# Shaping a minibinder against 8-oxo-dGTP diphosphatase

The target, 8-oxo-dGTP diphosphatase from a Deltaproteobacteria bacterium: MKTLVVTAGLIRDGSQRVLLAKRSEGRFKGCWEFPGGKLEEDESPEDCLRRELREELGVEVTVEGIEEAVWMPYGEFNLLLLLYRCELKAGEPRPLGCDGVRWFRPEELEGLEMPPADVEVARRLRNRWASAAG

The starting binder, 83 residues long: RRLTARERRRERRRRRGDGGDGGNDDDDYFYPPRDVYLTPEPLRRLLIYLIRERRRSGNPRRRRVLLRLIRILLKHFEEEARQ

The two are predicted to dock like this:
Amino acid sequence: MKTLVVTAGLIRDGSQRVLLAKRSEGRFKGCWEFPGGKLEEDESPEDCLRRELREELGVEVTVEGIEEAVWMPYGEFNLLLLLYRCELKAGEPRPLGCDGVRWFRPEELEGLEMPPADVEVARRLRNRWASAAG
Amino acid sequence: RRLTARERRRERRRRRGDGGDGGNDDDDYFYPPRDVYLTPEPLRRLLIYLIRERRRSGNPRRRRVLLRLIRILLKHFEEEARQ
């Protein structure tokens, strides 16, 4: 069974919004997703994520640690999405490798067109944040 | 003149003869080519990395997420061994 590993960043601003990127091509073109990319052989997840965010958004981040993970069996392959908490260190996000970047409030994530794994990540994050505020 | 990570991945697919588009690449869905999937050895290294990260973490929530992920990978390897 083939496995695709994707690293993605959870990046928040001072208003507790999350940064998403609009996919420019492929199966989920036009969907919003947590920015990141595919893990390649011989690189750590953190190095992959730093590389992908620099290339896709033009930013440098501090990778703080894993925040969530989703395993999604698609039948012909498995997707493992690793979500890392990140802090912006330098640069303003720009759509260098995607069709757009945008900050979303947590409640805006419900109903947003996202790939299935990102939908599940968003659901878990929102539930966690609602419990913490409560 | 540097390509983005997505552009490089797309070019790698095309160079490897994934060329099912005949010069038309507006397909709304696209499965990743086989060369971007992790083979079993990189996945074993990822498992070891996750175990190490869990040992280092003092954050109870992060430890739970890591434990769940470790269990998923162990189950995956167990299932592959049965085949």

Every structure and binding outcome here comes from computation, and none has been measured.

The site centres on target strands bearing Thr3, Val5, Ile66, Trp71 and Leu82, bordered by charged residues such as Lys38, Glu46 and Glu68. The binder has three helices, with a long loop after the first. Each mutant is built on and compared with the baseline, the best design so far. Residues belong to the binder unless marked as the target's.

## 1. Val65Ala

With Val65Ala, the binder may well bind the target less avidly. Val65, in helix 3, packs against target Glu68, whereas the alanine mutant has no reliably modelled pose. The two lost methyl groups probably help seat this helix.

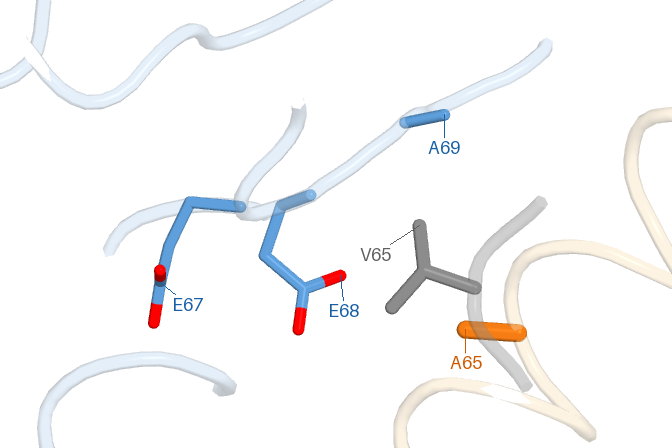
Val65Ala near target Glu67, Glu68 and Ala69, with the old side chain gray, the new one orange and target residues blue. Here and below, any dashes link polar atoms that lie close in one sampled model; the text follows the consensus of the predictions, so the two can differ.

## 2. Leu43Phe

Should the binder carry Leu43Phe, its predicted affinity falls. Leu43, in helix 2, rests on target Thr3. With phenylalanine the binder cannot be placed with confidence, perhaps because a rigid ring fits poorly against this strand.

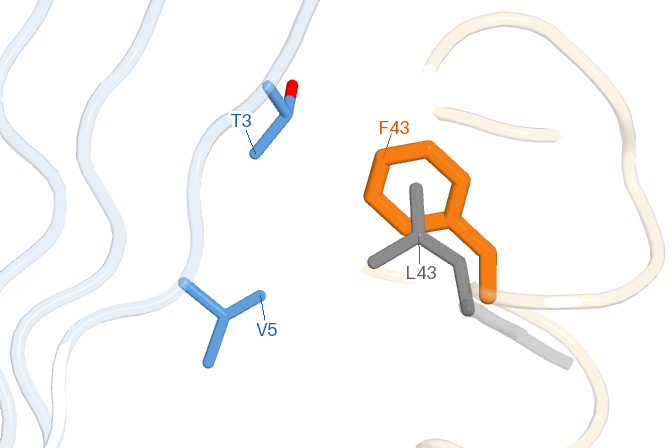
Leu43Phe beside target Thr3 and Val5.

## 3. Gly23Asp/Val36Asp

When it comes to Gly23Asp/Val36Asp, predicted binding gets better. Both sit in the long loop, and position 23 has no lasting target contact before or after. Val36 packs on target Lys38, while Asp36 only grazes target Leu4 in a shifted pose. These contacts do not explain the gain, and neither mutation can be credited alone. Both enter the baseline.

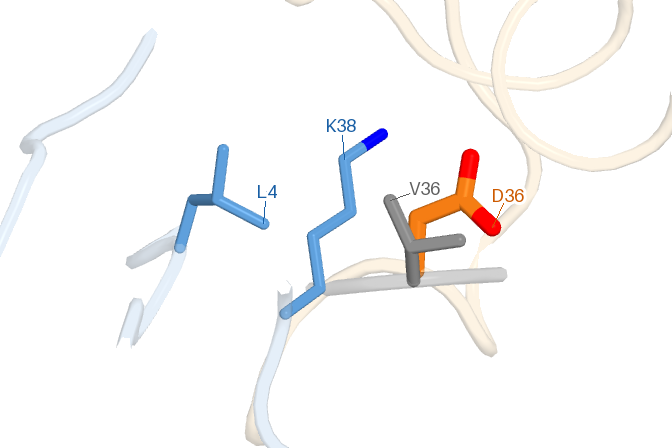
Val36Asp with target Leu4 and Lys38.

## 4. Arg9Glu/Tyr49Glu

With Arg9Glu/Tyr49Glu, the binder is expected to bind far less avidly. In the baseline, Arg9 of helix 1 forms a salt bridge with target Glu56. Tyr49 of helix 2 packs on target Pro45 and Glu46 and hydrogen bonds to the latter. No dependable pose emerges for the mutant. Each mutation puts an acid where the target is already acidic, so either could cause repulsion.

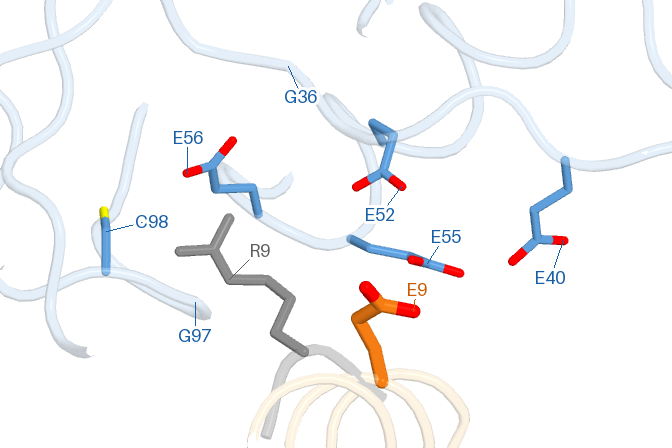
Arg9Glu laid onto the baseline pose, near target residues including Glu40, Glu52, Glu55 and Glu56.

## 5. Leu50Phe

Should the binder carry Leu50Phe, its computed affinity rises sharply. Leu50, in helix 2, makes no consistent target contact, but Phe50 reaches target Leu82. As the pose adjusts, Leu46 gains packing on target Leu39 and Pro45, while Ala5 leaves target Glu55. The larger ring probably fills a hydrophobic gap that leucine cannot span. Phe50 joins the baseline.

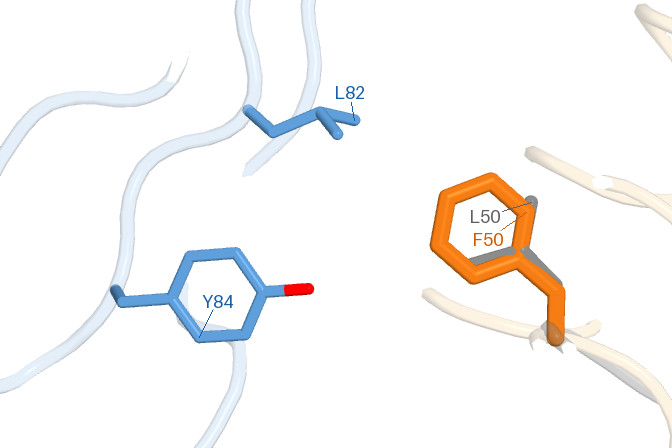
Leu50Phe with target Leu82 and Tyr84.

## 6. Asp28Leu/Leu46Val

As for Asp28Leu/Leu46Val, predicted binding gets much worse. Loop position 28 skims target Arg27 in both forms, and as leucine also skims target Tyr74. Leu46, in helix 2, packs on target Val5, Leu39 and Pro45, whereas Val46 meets target Ile66 in an altered pose.

Despite some new packing elsewhere, Tyr37 loses target Lys2 and Thr3, and Asp36 loses the salt bridge it now has with target Lys38. Shortening residue 46 is the likelier cause, though it is not tested alone.

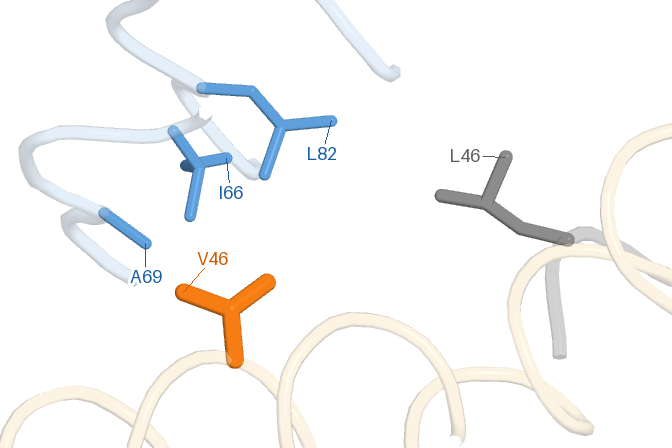
Leu46Val, with the old binder laid onto the new pose, near target Ile66, Ala69 and Leu82.

## 7. Leu38Phe/Leu46Ser

With Leu38Phe/Leu46Ser, the binder may well bind far less avidly. Loop residue Leu38 packs on target Val5 and makes a backbone-to-backbone hydrogen bond with target Thr3. Leu46 also covers target Val5, and with both replaced the pose is uncertain. Serine, like valine, lacks leucine's hydrophobic reach, but the ring at 38 may also interfere.

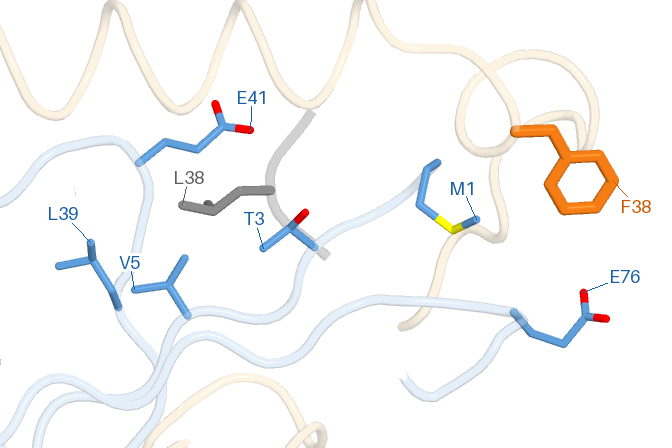
Leu38Phe laid onto the baseline pose, near target residues including Thr3, Val5 and Leu39.

## 8. Asp25Asn

Should the binder carry Asp25Asn, its predicted affinity holds roughly steady. Asp25, in the long loop, only brushes target Arg27, and Asn25 has no persistent contact. So marginal a charge apparently contributes little. The baseline keeps Asp25.

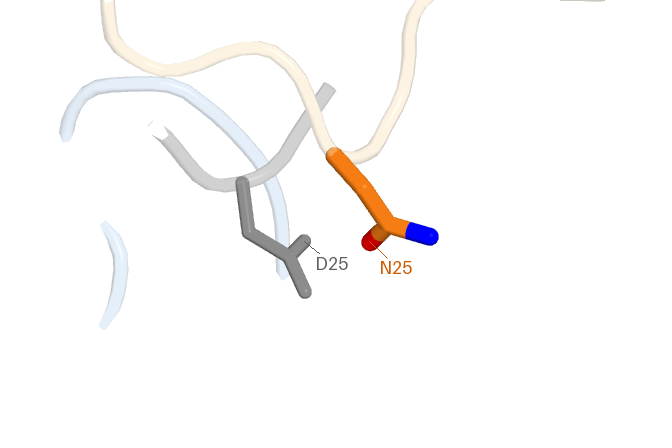
Asp25Asn, with the old binder laid onto the new pose and no target residue close enough to draw.

## 9. Leu66Tyr

When it comes to Leu66Tyr, modelled binding gets better. Both side chains pack from helix 3 onto target Ile66, but the pose moves. Arg15 gains a salt bridge with target Glu25, Tyr49 hydrogen bonds to target Tyr84, and Arg61 bonds to the backbone of target Glu67. The ring may help indirectly, by settling the binder where these polar contacts can form. Tyr66 is carried forward.

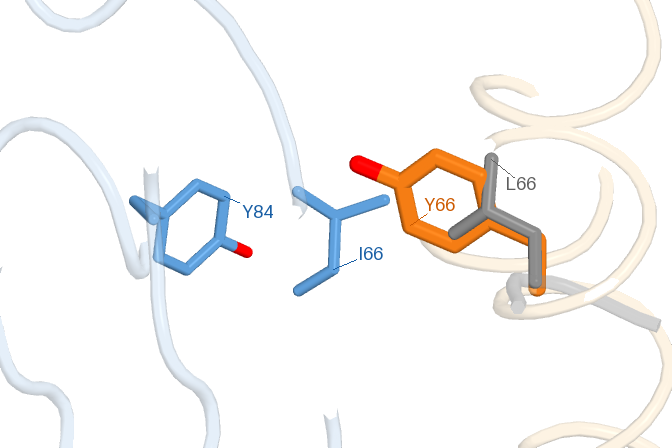
Leu66Tyr with target Ile66 and Tyr84.

## 10. Asp36Glu/Ile72Tyr

With Asp36Glu/Ile72Tyr, the binder is predicted to bind much less avidly. Glu36 preserves the packing and salt bridge with target Lys38. In helix 3, Tyr72 keeps isoleucine's contact with target Trp71 and adds target Leu80. Asp28 and Leu38 also gain packing, so the contacts leave this loss unexplained. More contact need not mean a better fit.

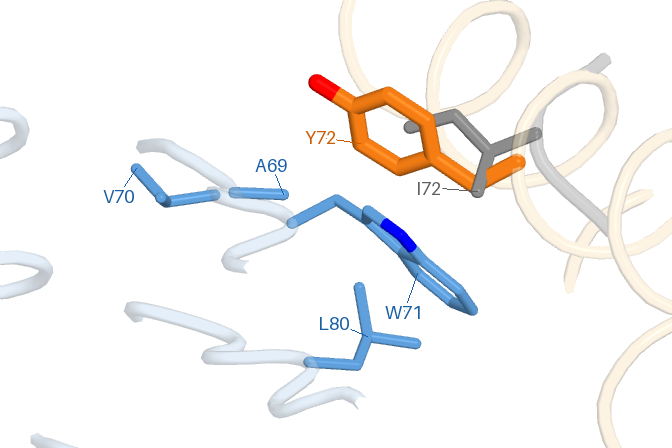
Ile72Tyr with target Ala69, Val70, Trp71 and Leu80.

## 11. Glu80Gln

Should the binder carry Glu80Gln, its expected affinity drops steeply. Glu80, near the end of helix 3, packs on target Met1 and hydrogen bonds to its backbone. Glutamine is similar in size, yet gives no trustworthy pose. The negative charge may matter because Met1 carries the target chain's positive amino terminus.

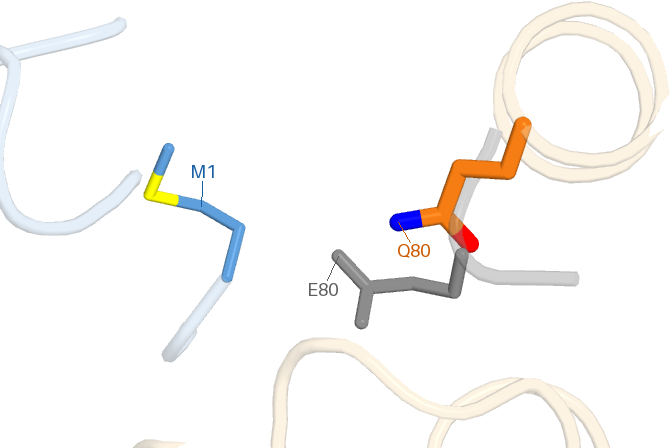
Glu80Gln laid onto the baseline pose, beside target Met1.

## 12. Thr39Arg/Glu53Gln

As for Thr39Arg/Glu53Gln, predicted binding gets far worse. Loop residue Thr39 makes glancing contact with target Glu41, and Glu53 of helix 2 lies near the like-charged target Glu46. Both mutations look electrostatically helpful, yet the mutant finds no convincing pose. The old contacts offer no explanation.

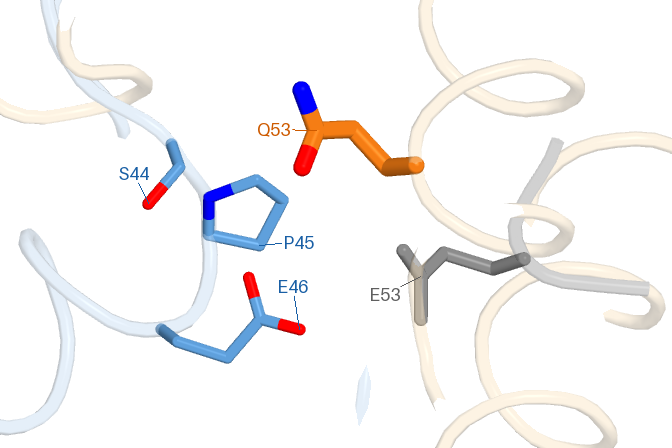
Glu53Gln laid onto the baseline pose, near target Ser44, Pro45 and Glu46.

## 13. Asp36Ala/Tyr49Trp

With Asp36Ala/Tyr49Trp, the binder may well bind about as before. Ala36 still packs on target Lys38 but cannot form the salt bridge. Trp49 retains packing on target Pro45 and Glu46 and adds target Ser44, while giving up tyrosine's hydrogen bonds to target Glu46 and Tyr84. In the shifted pose, Tyr66 bonds to target Tyr84 instead. Either both mutations are tolerated or their effects cancel, and the baseline stands.

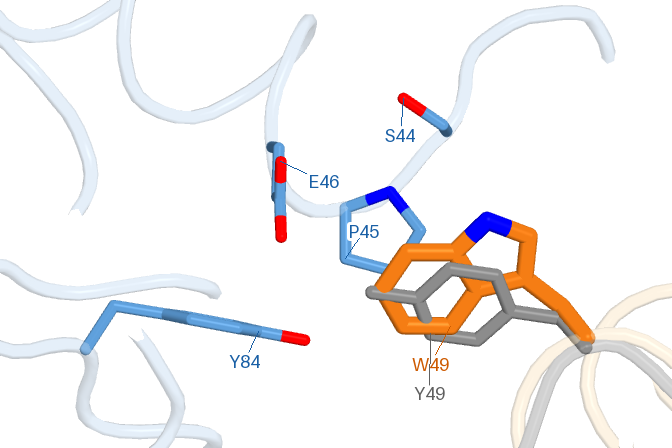
Tyr49Trp with target Ser44, Pro45, Glu46 and Tyr84.

## 14. Arg14Ala/Tyr37Lys

Should the binder carry Arg14Ala/Tyr37Lys, its computed affinity falls a long way. Arg14, in helix 1, pairs with target Glu55, and loop residue Tyr37 packs on target Lys2, Thr3, Leu4 and Phe77. The mutant docks differently, with Ala14 against target Lys38 and Lys37 making no stable contact. A salt bridge and a broad aromatic contact vanish together, so either loss could be responsible.

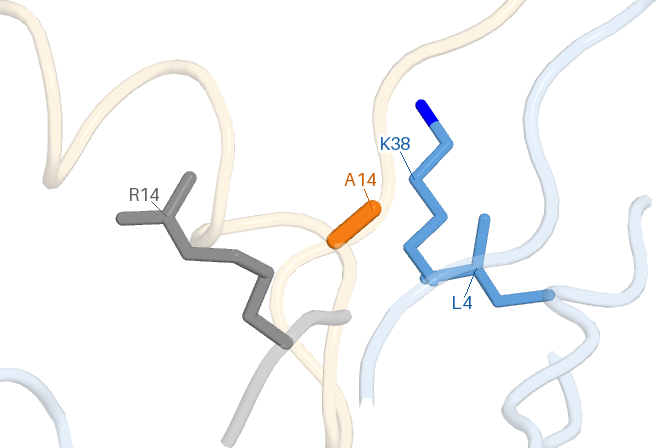
Arg14Ala, with the old binder laid onto the new pose, near target Leu4 and Lys38.

## 15. Arg10Trp/Ile72Phe

When it comes to Arg10Trp/Ile72Phe, predicted binding gets worse. Arg10, in helix 1, forms a salt bridge with target Glu55, whereas Trp10 holds no regular contact. Phe72 still packs on target Trp71, but the pose shifts and His76 loses its own contact with that ring. Both aromatics tried at 72 accompany a loss, which hints at crowding, although each comes with a second mutation.

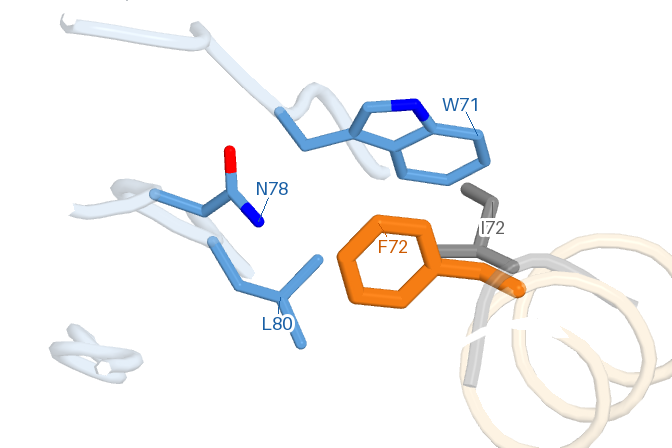
Ile72Phe with target Trp71, Asn78 and Leu80.

## 16. Glu53Gln/Leu69Gln

With Glu53Gln/Leu69Gln, the binder is expected to bind less avidly. Gln53 removes the like-charge pairing with target Glu46 and scarcely touches it. Leu69, in helix 3, packs on target Ala69, Leu80 and Leu82; Gln69 keeps only the alanine and hydrogen bonds to target Trp71.

The pose moves, adding Leu73 packing on target Trp71 but breaking the Arg15 salt bridge and bringing Arg8 and Arg12 near positive target residues. A polar amide probably suits this hydrophobic patch poorly, though Gln53, present in two unfavorable mutants, may contribute.

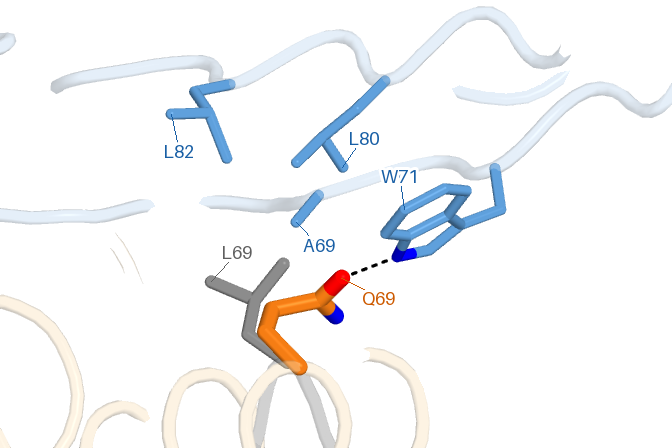
Leu69Gln with target Ala69, Trp71, Leu80 and Leu82.

## 17. Arg16Ser

Should the binder carry Arg16Ser, its predicted affinity falls sharply. Arg16, just past helix 1, forms a salt bridge with target Glu33 despite lying near target Arg23. Ser16 keeps no firm contact, and in the shifted pose Arg15 also loses target Glu25. The long, positive side chain seems to anchor this whole segment.

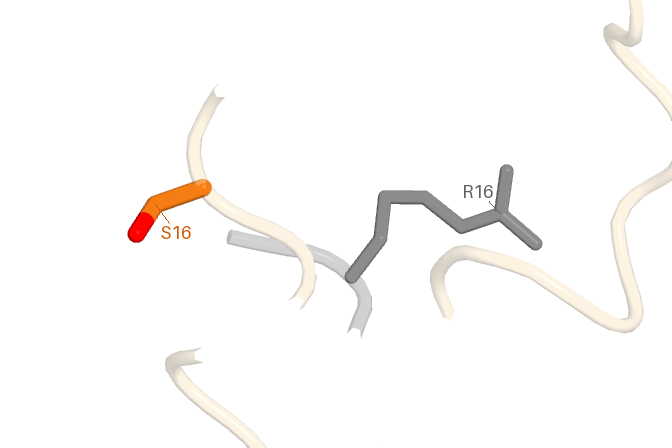
Arg16Ser, with the old binder laid onto the new pose and no target residue close enough to draw.

## The best design and what the target wants

The best design carries Gly23Asp/Val36Asp/Leu50Phe/Leu66Tyr. It has a confidently modelled interface and is predicted to bind far better than the starting binder.

Its sequence: RRLTARERRRERRRRRGDGGDGDNDDDDYFYPPRDDYLTPEPLRRLLIYFIRERRRSGNPRRRRVYLRLIRILLKHFEEEARQ

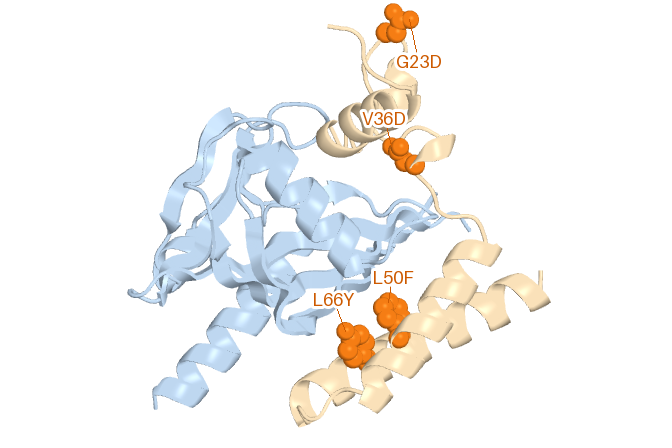
The final complex, with the target pale blue, the binder pale orange and side chains that differ from the start as orange spheres.

The predictions favor a closely fitted hydrophobic centre. Phenylalanine at 50 covers target Leu80 and Leu82, tyrosine at 66 lies on target Ile66, and leucine at 43 and valine at 65 outperform the replacements tried. Paired mutations suggest, less firmly, keeping leucines at 38, 46 and 69, tyrosine at 37, isoleucine at 72 and an aromatic ring at 49.

Around that centre, the predictions favor complementary charges: Arg16 for target Glu33, Glu80 at target Met1, and probably Arg10 and Arg14 for target Glu55. Position 25 tolerates a neutral amide, and the salt bridge at 36 may be dispensable.

They argue against phenylalanine at 43 and, more tentatively, against rings at 72, shorter or polar residues at 46 and 69, and new acids facing the target's glutamates. Even the like-charged Glu53 is best left in place, since neither mutant that neutralizes it is predicted to bind as well as its baseline.